# Mutating a helical minibinder against a TRAM domain

A phenylalanine, two residues from a histidine on the same strand, marks the site studied on a TRAM domain-containing protein from Hyphomicrobiales.

Target sequence: MTFNNSPMIGEVIRLTPNGAVIRPEGLATNRGNFAHNSCFLHGKAEVGAVVEFTPYRTPNRRHLALNVRVLTVEQVEARRCLG

Starting binder sequence: SRSSSASFRKLKRMFSELKEAFAALKRAGSGAKNRKLEEAIGKLEEKLEKLDEDDAEGMQEIMIQIIDLLEEIAEAMEGDEDDDD

Backbone model:
Amino acid sequence: MTFNNSPMIGEVIRLTPNGAVIRPEGLATNRGNFAHNSCFLHGKAEVGAVVEFTPYRTPNRRHLALNVRVLTVEQVEARRCLG
Amino acid sequence: SRSSSASFRKLKRMFSELKEAFAALKRAGSGAKNRKLEEAIGKLEEKLEKLDEDDAEGMQEIMIQIIDLLEEIAEAMEGDEDDDD
């Protein structure tokens, strides 16, 4: 499998024992992408944390977040200045 | 590389988590999907055994499959909460 989806920005909205639920930026829904603890490449999941992640939809219609990186305040500010 | 080796060890820990979750499902008395889940886990174990630590795409694919099965087990635990069995 070759997975080259563009990374997205999102916010951690809920923690679970096994991971975190991430709401993609720009979506006004309760739907979230689930990131297992093992999917965090950098940073620690906290509610309100802004993350970069690669979305993935499983065959069973689950929405996952892969390659999750928690962004620093500086990184968030830089992205918001550009856009 | 060391980054690839760390990723491989993470996958092995995740697979162990998957096996524990399946064992818990079996103890809860749900038999409806046990054969399918056991087959899927066995196939995934074979893939993990053949995985080259330098195959980043393969590692990601296996990681996704583990997570998908973990979520399926979690749903089965919640959806099969009938206690009359």

All structures and outcomes were model predictions, and experiments might show different effects.

The 85-residue binder initially laid its third helix against target F34, H36, Y56, L64 and L66, with acidic side chains facing R62. Its first helix reached target H36 and S38. Each trial mutated the parent, the best design so far. Mutated positions below belong to the binder.

## Trial 1: A to P at position 32, D to A at 85

The variant ranked level with the parent, which was kept. Neither loop position held a steady target contact, before or after.

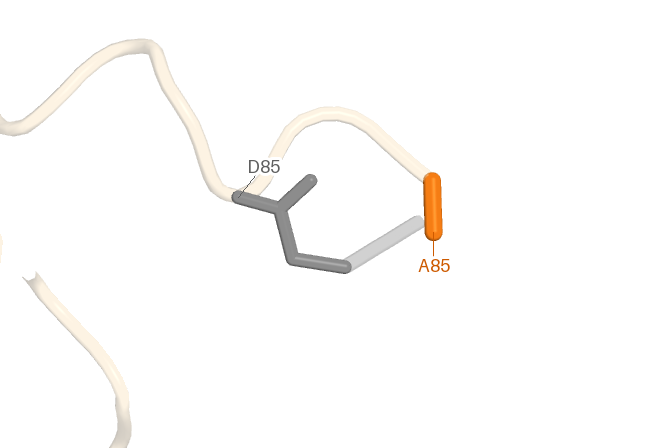
D to A at position 85, with no target residue nearby; close-ups show old side chains gray, new ones orange and target residues blue. Throughout, dashed lines are the polar contacts of just the one model drawn; the text goes by what most predictions agree on, which may be fewer bonds.

## Trial 2: E to Q at position 57, I to K at 67, E to A at 72

This variant was less likely to bind, by the model, and was dropped. No reliable pose emerged. Binder I67 had rested on target F34, H36 and L64, a largely nonpolar patch that probably disfavored lysine. The glutamates had only grazed the target.

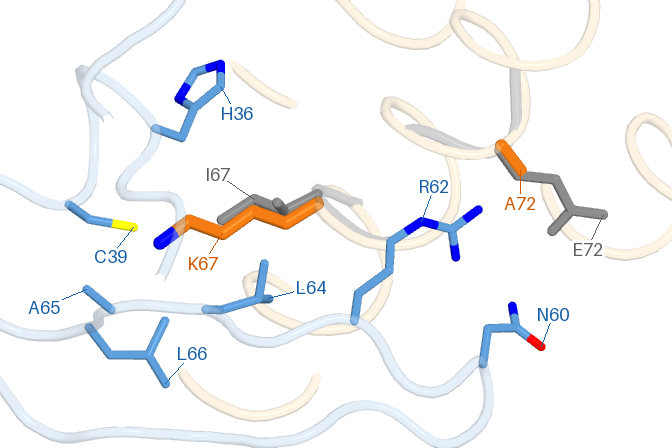
I to K at position 67 and E to A at 72, near target H36, R62 and L64.

## Trial 3: K to R at position 10, I to F at 64

The pair scored below the parent and was discarded, its placement uncertain. Binder K10 had hydrogen-bonded to the target's S38 backbone, while I64 lay against target Y56 and L66. A rigid ring may have crowded that spot, although arginine could also have contributed.

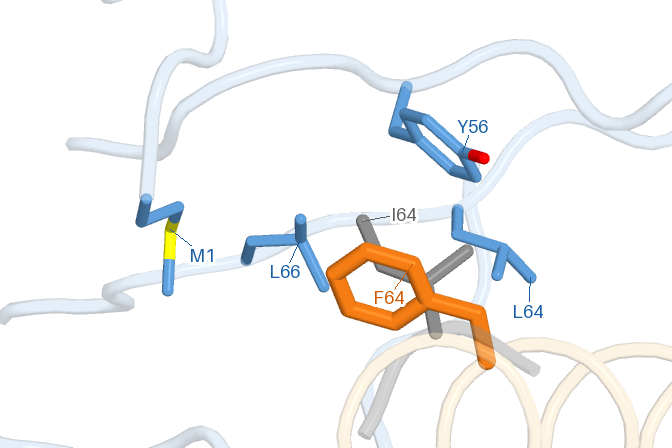
I to F at position 64, beside target Y56, L64 and L66.

## Trial 4: E to A at position 71, A to D at 74, E to Q at 78

These mutations were predicted to strengthen binding and were carried forward. Alanine preserved contact with target F34 and R62. Positions 74 and 78, previously unengaged, formed hydrogen bonds: aspartate to target T16 and N18, glutamine to R14. Binder L70 also gained contacts, while the first helix lost some. The new polar bonds plausibly helped, but no mutation was isolated.

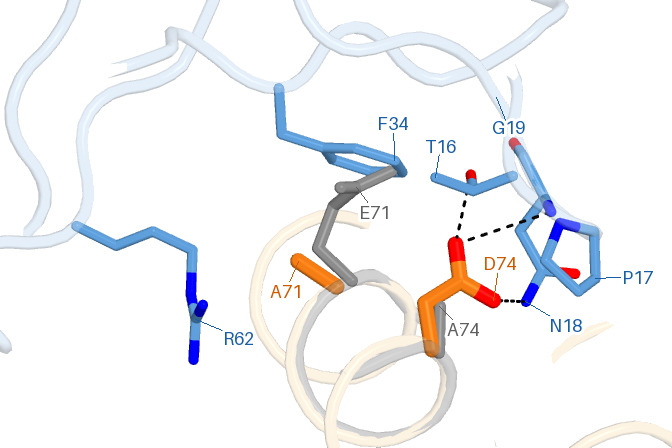
A to D at position 74 and E to A at 71, with target T16, N18, F34 and R62.

## Trial 5: A to Q at position 21, E to D at 57

The ranking hardly moved, so the parent stayed. Glutamine turned a glancing contact with target N18 into a hydrogen bond, without evident benefit, and aspartate lost a marginal contact with target M1.

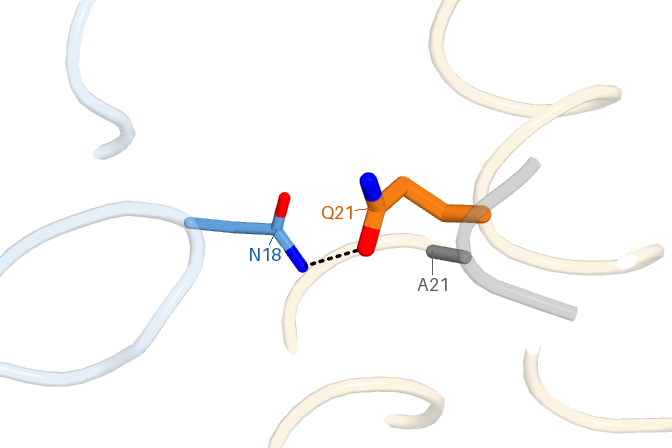
A to Q at position 21, beside target N18.

## Trial 6: Q to K at position 60, L to M at 70, E to N at 72

Predicted binding was essentially unchanged, as was the parent. Lysine lost contact with target F3, methionine matched leucine against target N18 and H36, and asparagine replaced a salt bridge to target R62 with a hydrogen bond.

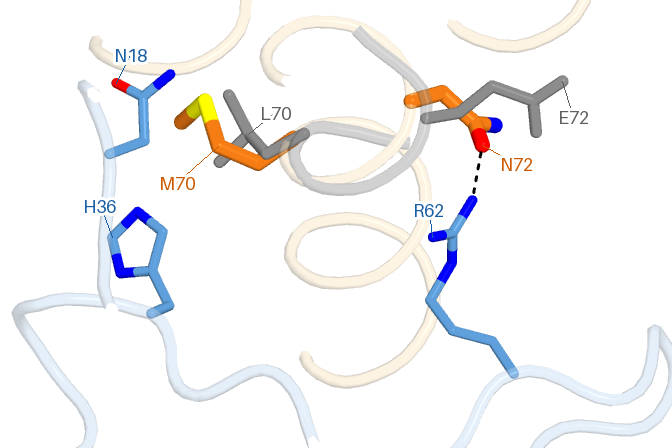
L to M at position 70 and E to N at 72, with target N18, H36 and R62.

## Trial 7: I to M at position 67, D to N at 74

This pair ranked higher and became the parent. Methionine retained isoleucine's partners, target F34, H36 and L64, and added A35, C39 and L66. Asparagine kept a hydrogen bond to target N18 but lost others. The longer, flexible methionine probably filled the nonpolar patch better, though it was not tested alone.

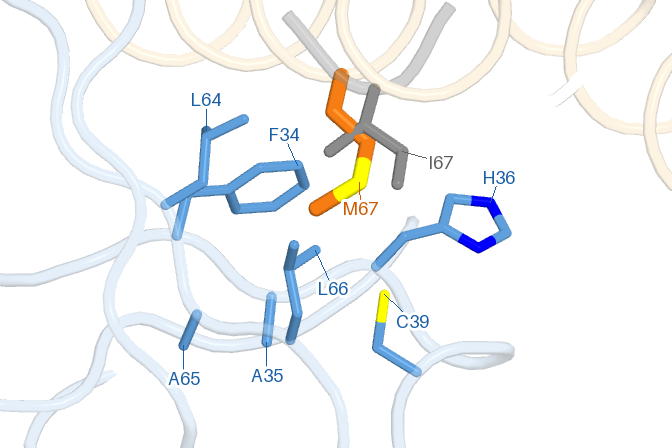
I to M at position 67, among target F34, H36, C39, L64 and L66.

## Trial 8: E to Q at position 57, D to A at 84

The variant scored alongside the parent and was not adopted. Glutamine settled against target M1, and alanine lost a faint contact with target R31. Glutamine's apparent harmlessness here pointed to the other mutations in trial 2.

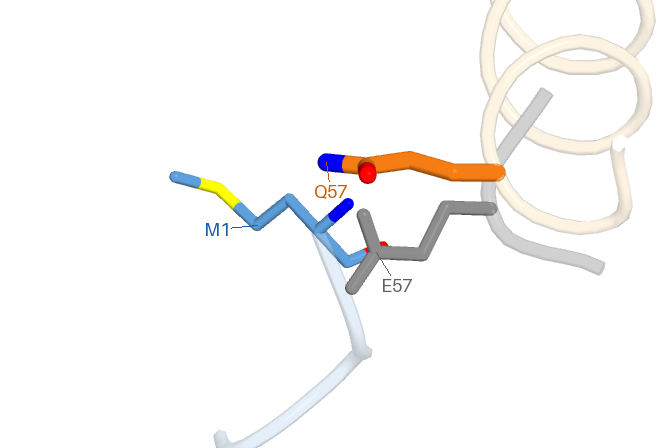
E to Q at position 57, beside target M1.

## Trial 9: I to L at position 64, L to M at 70

By the model, this design was more likely to bind, and it replaced the parent. Leucine kept target Y56 and L66, exchanging target L64 for F3. Methionine added target H36 to N18 and F34, and binder E75 gained a salt bridge to target R31. Since M70 had brought no net gain in trial 6, leucine's shape or the changed surroundings may have mattered.

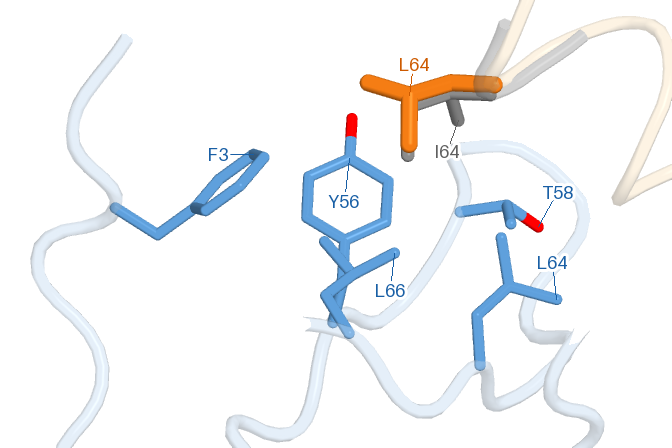
I to L at position 64, with target F3, Y56, L64 and L66.

## Trial 10: E to Q at position 17, L to Q at 64, A to T at 71

The variant ranked far lower, lacked a dependable pose and was rejected. Binder E17 had hydrogen-bonded to target H36, and A71 had touched target F34. A polar amide plausibly suited target F3, Y56 and L66 less than leucine had, but any of the mutations could have been responsible.

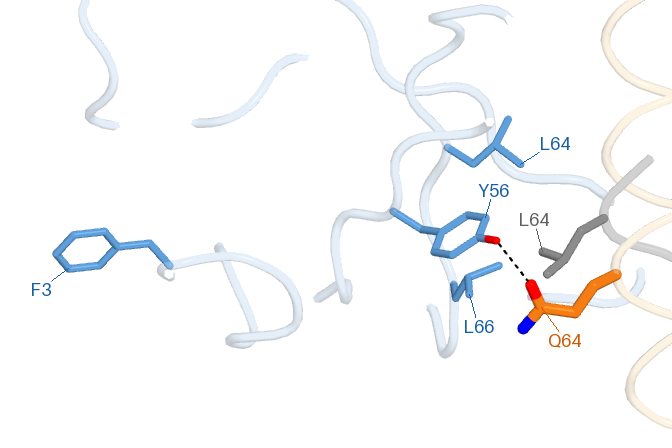
L to Q at position 64, near target F3, Y56 and L66.

## Trial 11: A to L at position 21, M to K at 63, N to D at 74

The combination scored above the parent and succeeded it. Leucine reached target P17, whereas alanine had only brushed N18. Lysine hydrogen-bonded to target S38 from a previously unengaged position. The restored aspartate exchanged contacts with target T16 and N18 for a salt bridge to R14. Each offered complementary chemistry, so the credit could not be divided.

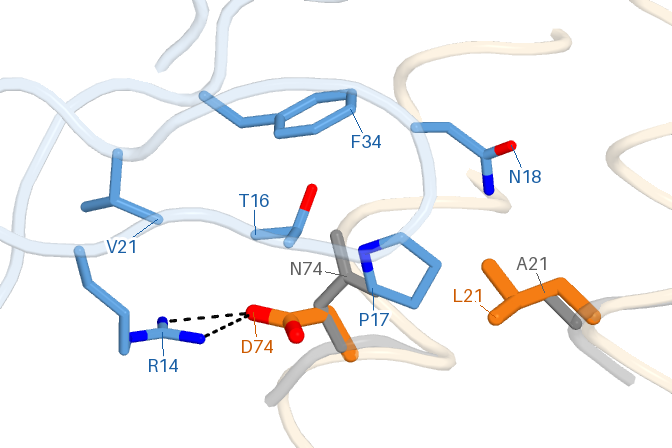
N to D at position 74 and A to L at 21, with target R14, P17 and N18.

## Trial 12: L to I at position 37, D to G at 54

No appreciable change in binding was predicted, and the parent remained. These second-helix and loop positions had no lasting target contact in either design.

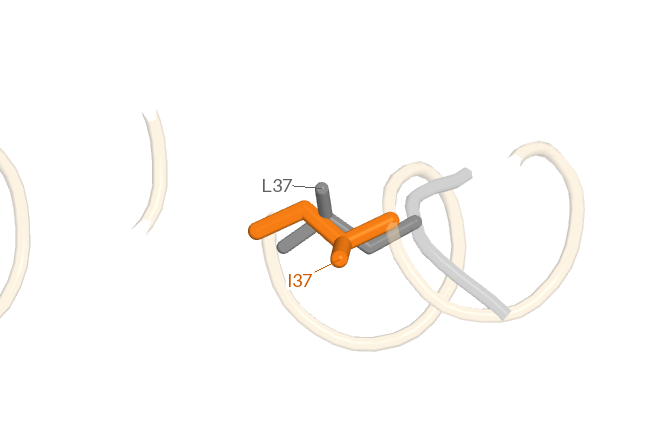
L to I at position 37, with no target residue close enough to draw.

## Trial 13: K to T at position 63, M to V at 67, E to D at 72

These mutations were predicted to weaken binding sharply and were abandoned. The pose was unresolved, but all shortened a contacting side chain. Threonine may have fallen short of target S38, valine of the patch around F34 and H36, and aspartate of R62.

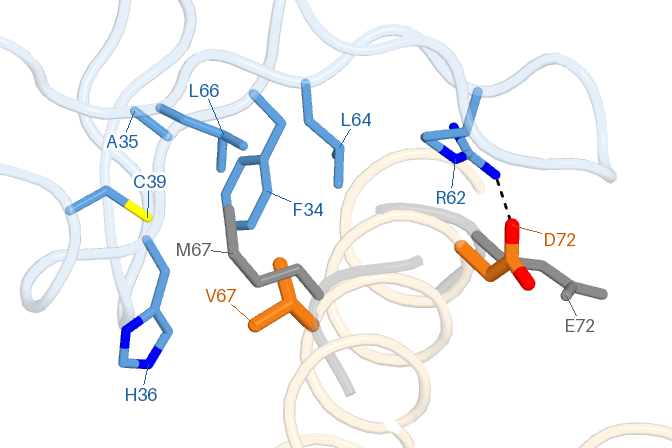
M to V at position 67 and E to D at 72, near target F34, H36 and R62.

## Trial 14: L to I at position 21, M to V at 70, E to Q at 81

This design scored far below the parent, which stood. Isoleucine moved from target P17 to N18, valine kept methionine's partners, and position 81 remained unengaged. Elsewhere, binder E17 lost its bond to target H36, and binder M67 lost target F34 and A35. Side chains branched near the backbone may have unsettled the helices' fit.

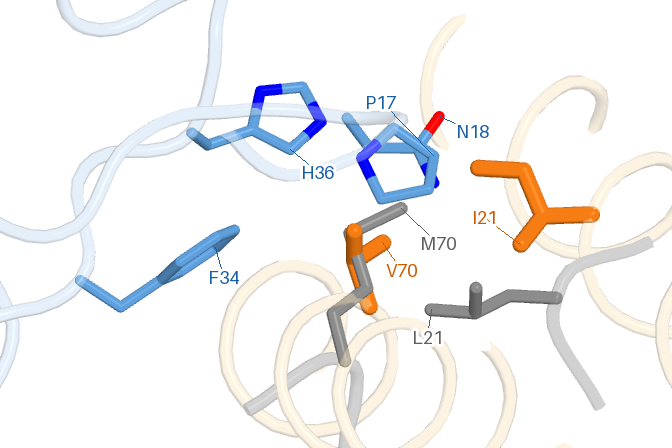
M to V at position 70 and L to I at 21, with target P17, N18, F34 and H36.

## Trial 15: E to R at position 46, G to E at 79

The variant ranked about equal and was not retained. Both positions changed charge, but neither engaged the target steadily before or afterwards.

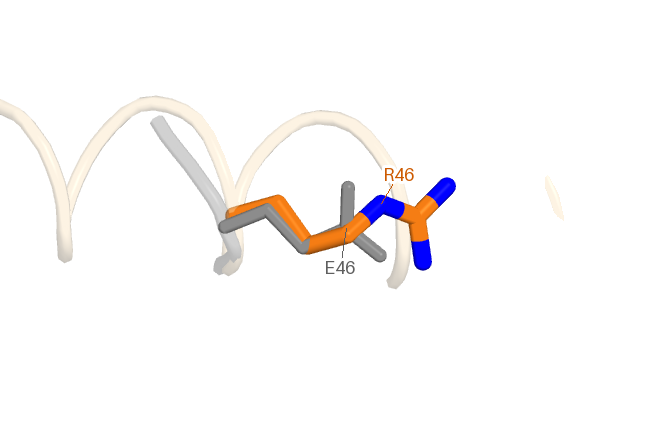
E to R at position 46, with no target residue nearby.

## Trial 16: L to V at position 64, D to N at 68, M to N at 70

The model found this variant much less likely to bind, and it was set aside. Valine kept target Y56 but lost L66. N68 retained a hydrogen bond to target T58, losing the N60 bond and R62 salt bridge. N70 bonded to target N18 but left H36. Salt bridges from binder E72 and D74 also disappeared, so reduced packing and charge pairing probably both contributed.

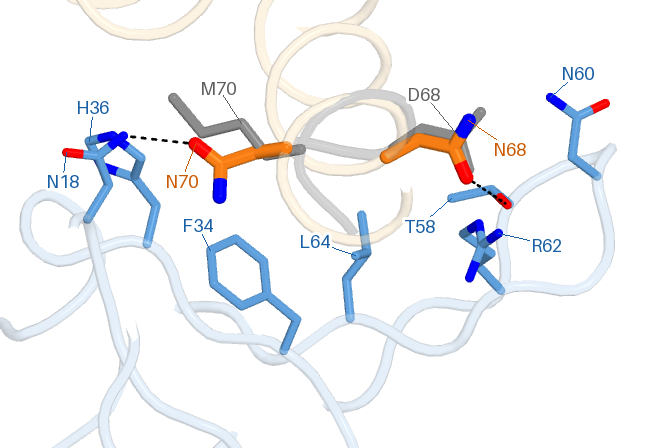
D to N at position 68 and M to N at 70, with target N18, F34, T58 and R62.

## Trial 17: L to E at position 64, A to K at 71, E to Y at 75

A large loss of binding was predicted, so the parent was retained. Glutamate hydrogen-bonded to target Y56 but lost L66. Lysine, replacing a small residue against target F34, reached the backbone of G32 and H63 and lay against the like-charged R62. Tyrosine forfeited a salt bridge to R62. The pose shifted and binder D68 lost its bridge too, suggesting that the new hydrogen bonds were poor compensation.

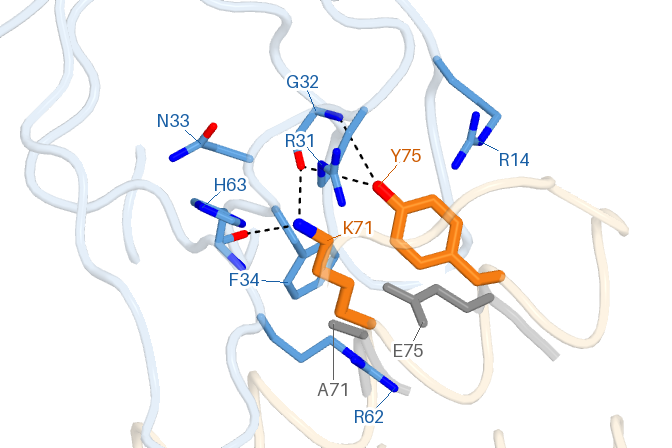
A to K at position 71 and E to Y at 75, near target G32, F34, R62 and H63.

## Trial 18: D to G at position 68, Q to L at 78, D to E at 84

The variant ranked much lower and was discarded. Glycine surrendered aspartate's bonds to target T58, N60 and R62. Leucine kept target R14 and added T16, while position 84 stayed unengaged. The binder shifted, losing first-helix contacts with target H36 and P17. As in trial 16, removing D68 plausibly cost an anchor, and glycine may also have loosened the helix.

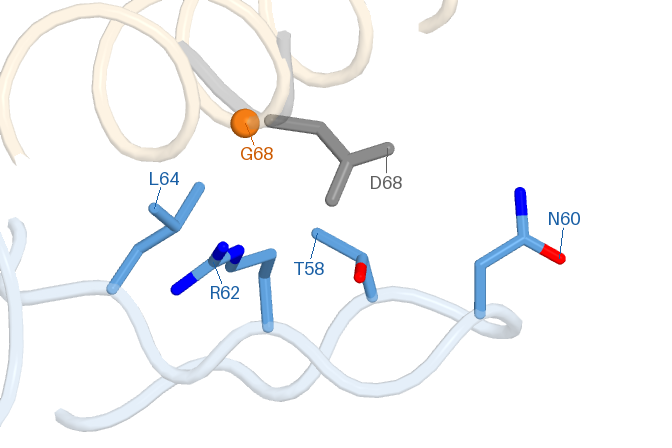
D to G at position 68, with target T58, N60, R62 and L64.

## The final design and the site's preferences

The best design came from trial 11 and included the changes retained from trials 4, 7 and 9. It ranked far above the start, with a confidently predicted interface.

Final binder sequence: SRSSSASFRKLKRMFSELKELFAALKRAGSGAKNRKLEEAIGKLEEKLEKLDEDDAEGMQEIKLQIMDLMAEIDEAMQGDEDDDD

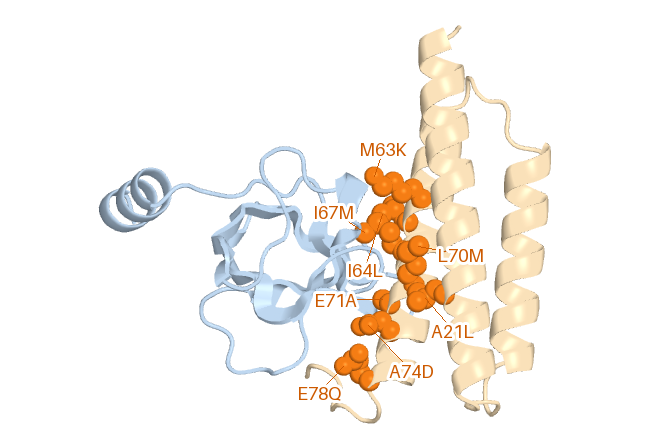
The final complex, with the target pale blue, the binder pale orange and side chains differing from the start as orange spheres.

The predictions favored a nonpolar center on the third helix: leucine at 64 against target Y56 and L66, methionines at 67 and 70 around target F34 and H36, and a small alanine at 71. Around it they favored acidic residues, with binder D68, E72 and E75 facing target R62 and binder D74 facing target R14. Binder K63 bonded to target S38, and binder Q78 rested on target R14. On the first helix, M14 and E17 met target H36, and L21 covered target P17.

Because mutations came in groups, individual preferences remained inferences. The predictions disfavored designs carrying polar, aromatic or shorter residues at 64, lysine or valine at 67, valine or asparagine at 70, threonine or lysine at 71, or no aspartate at 68.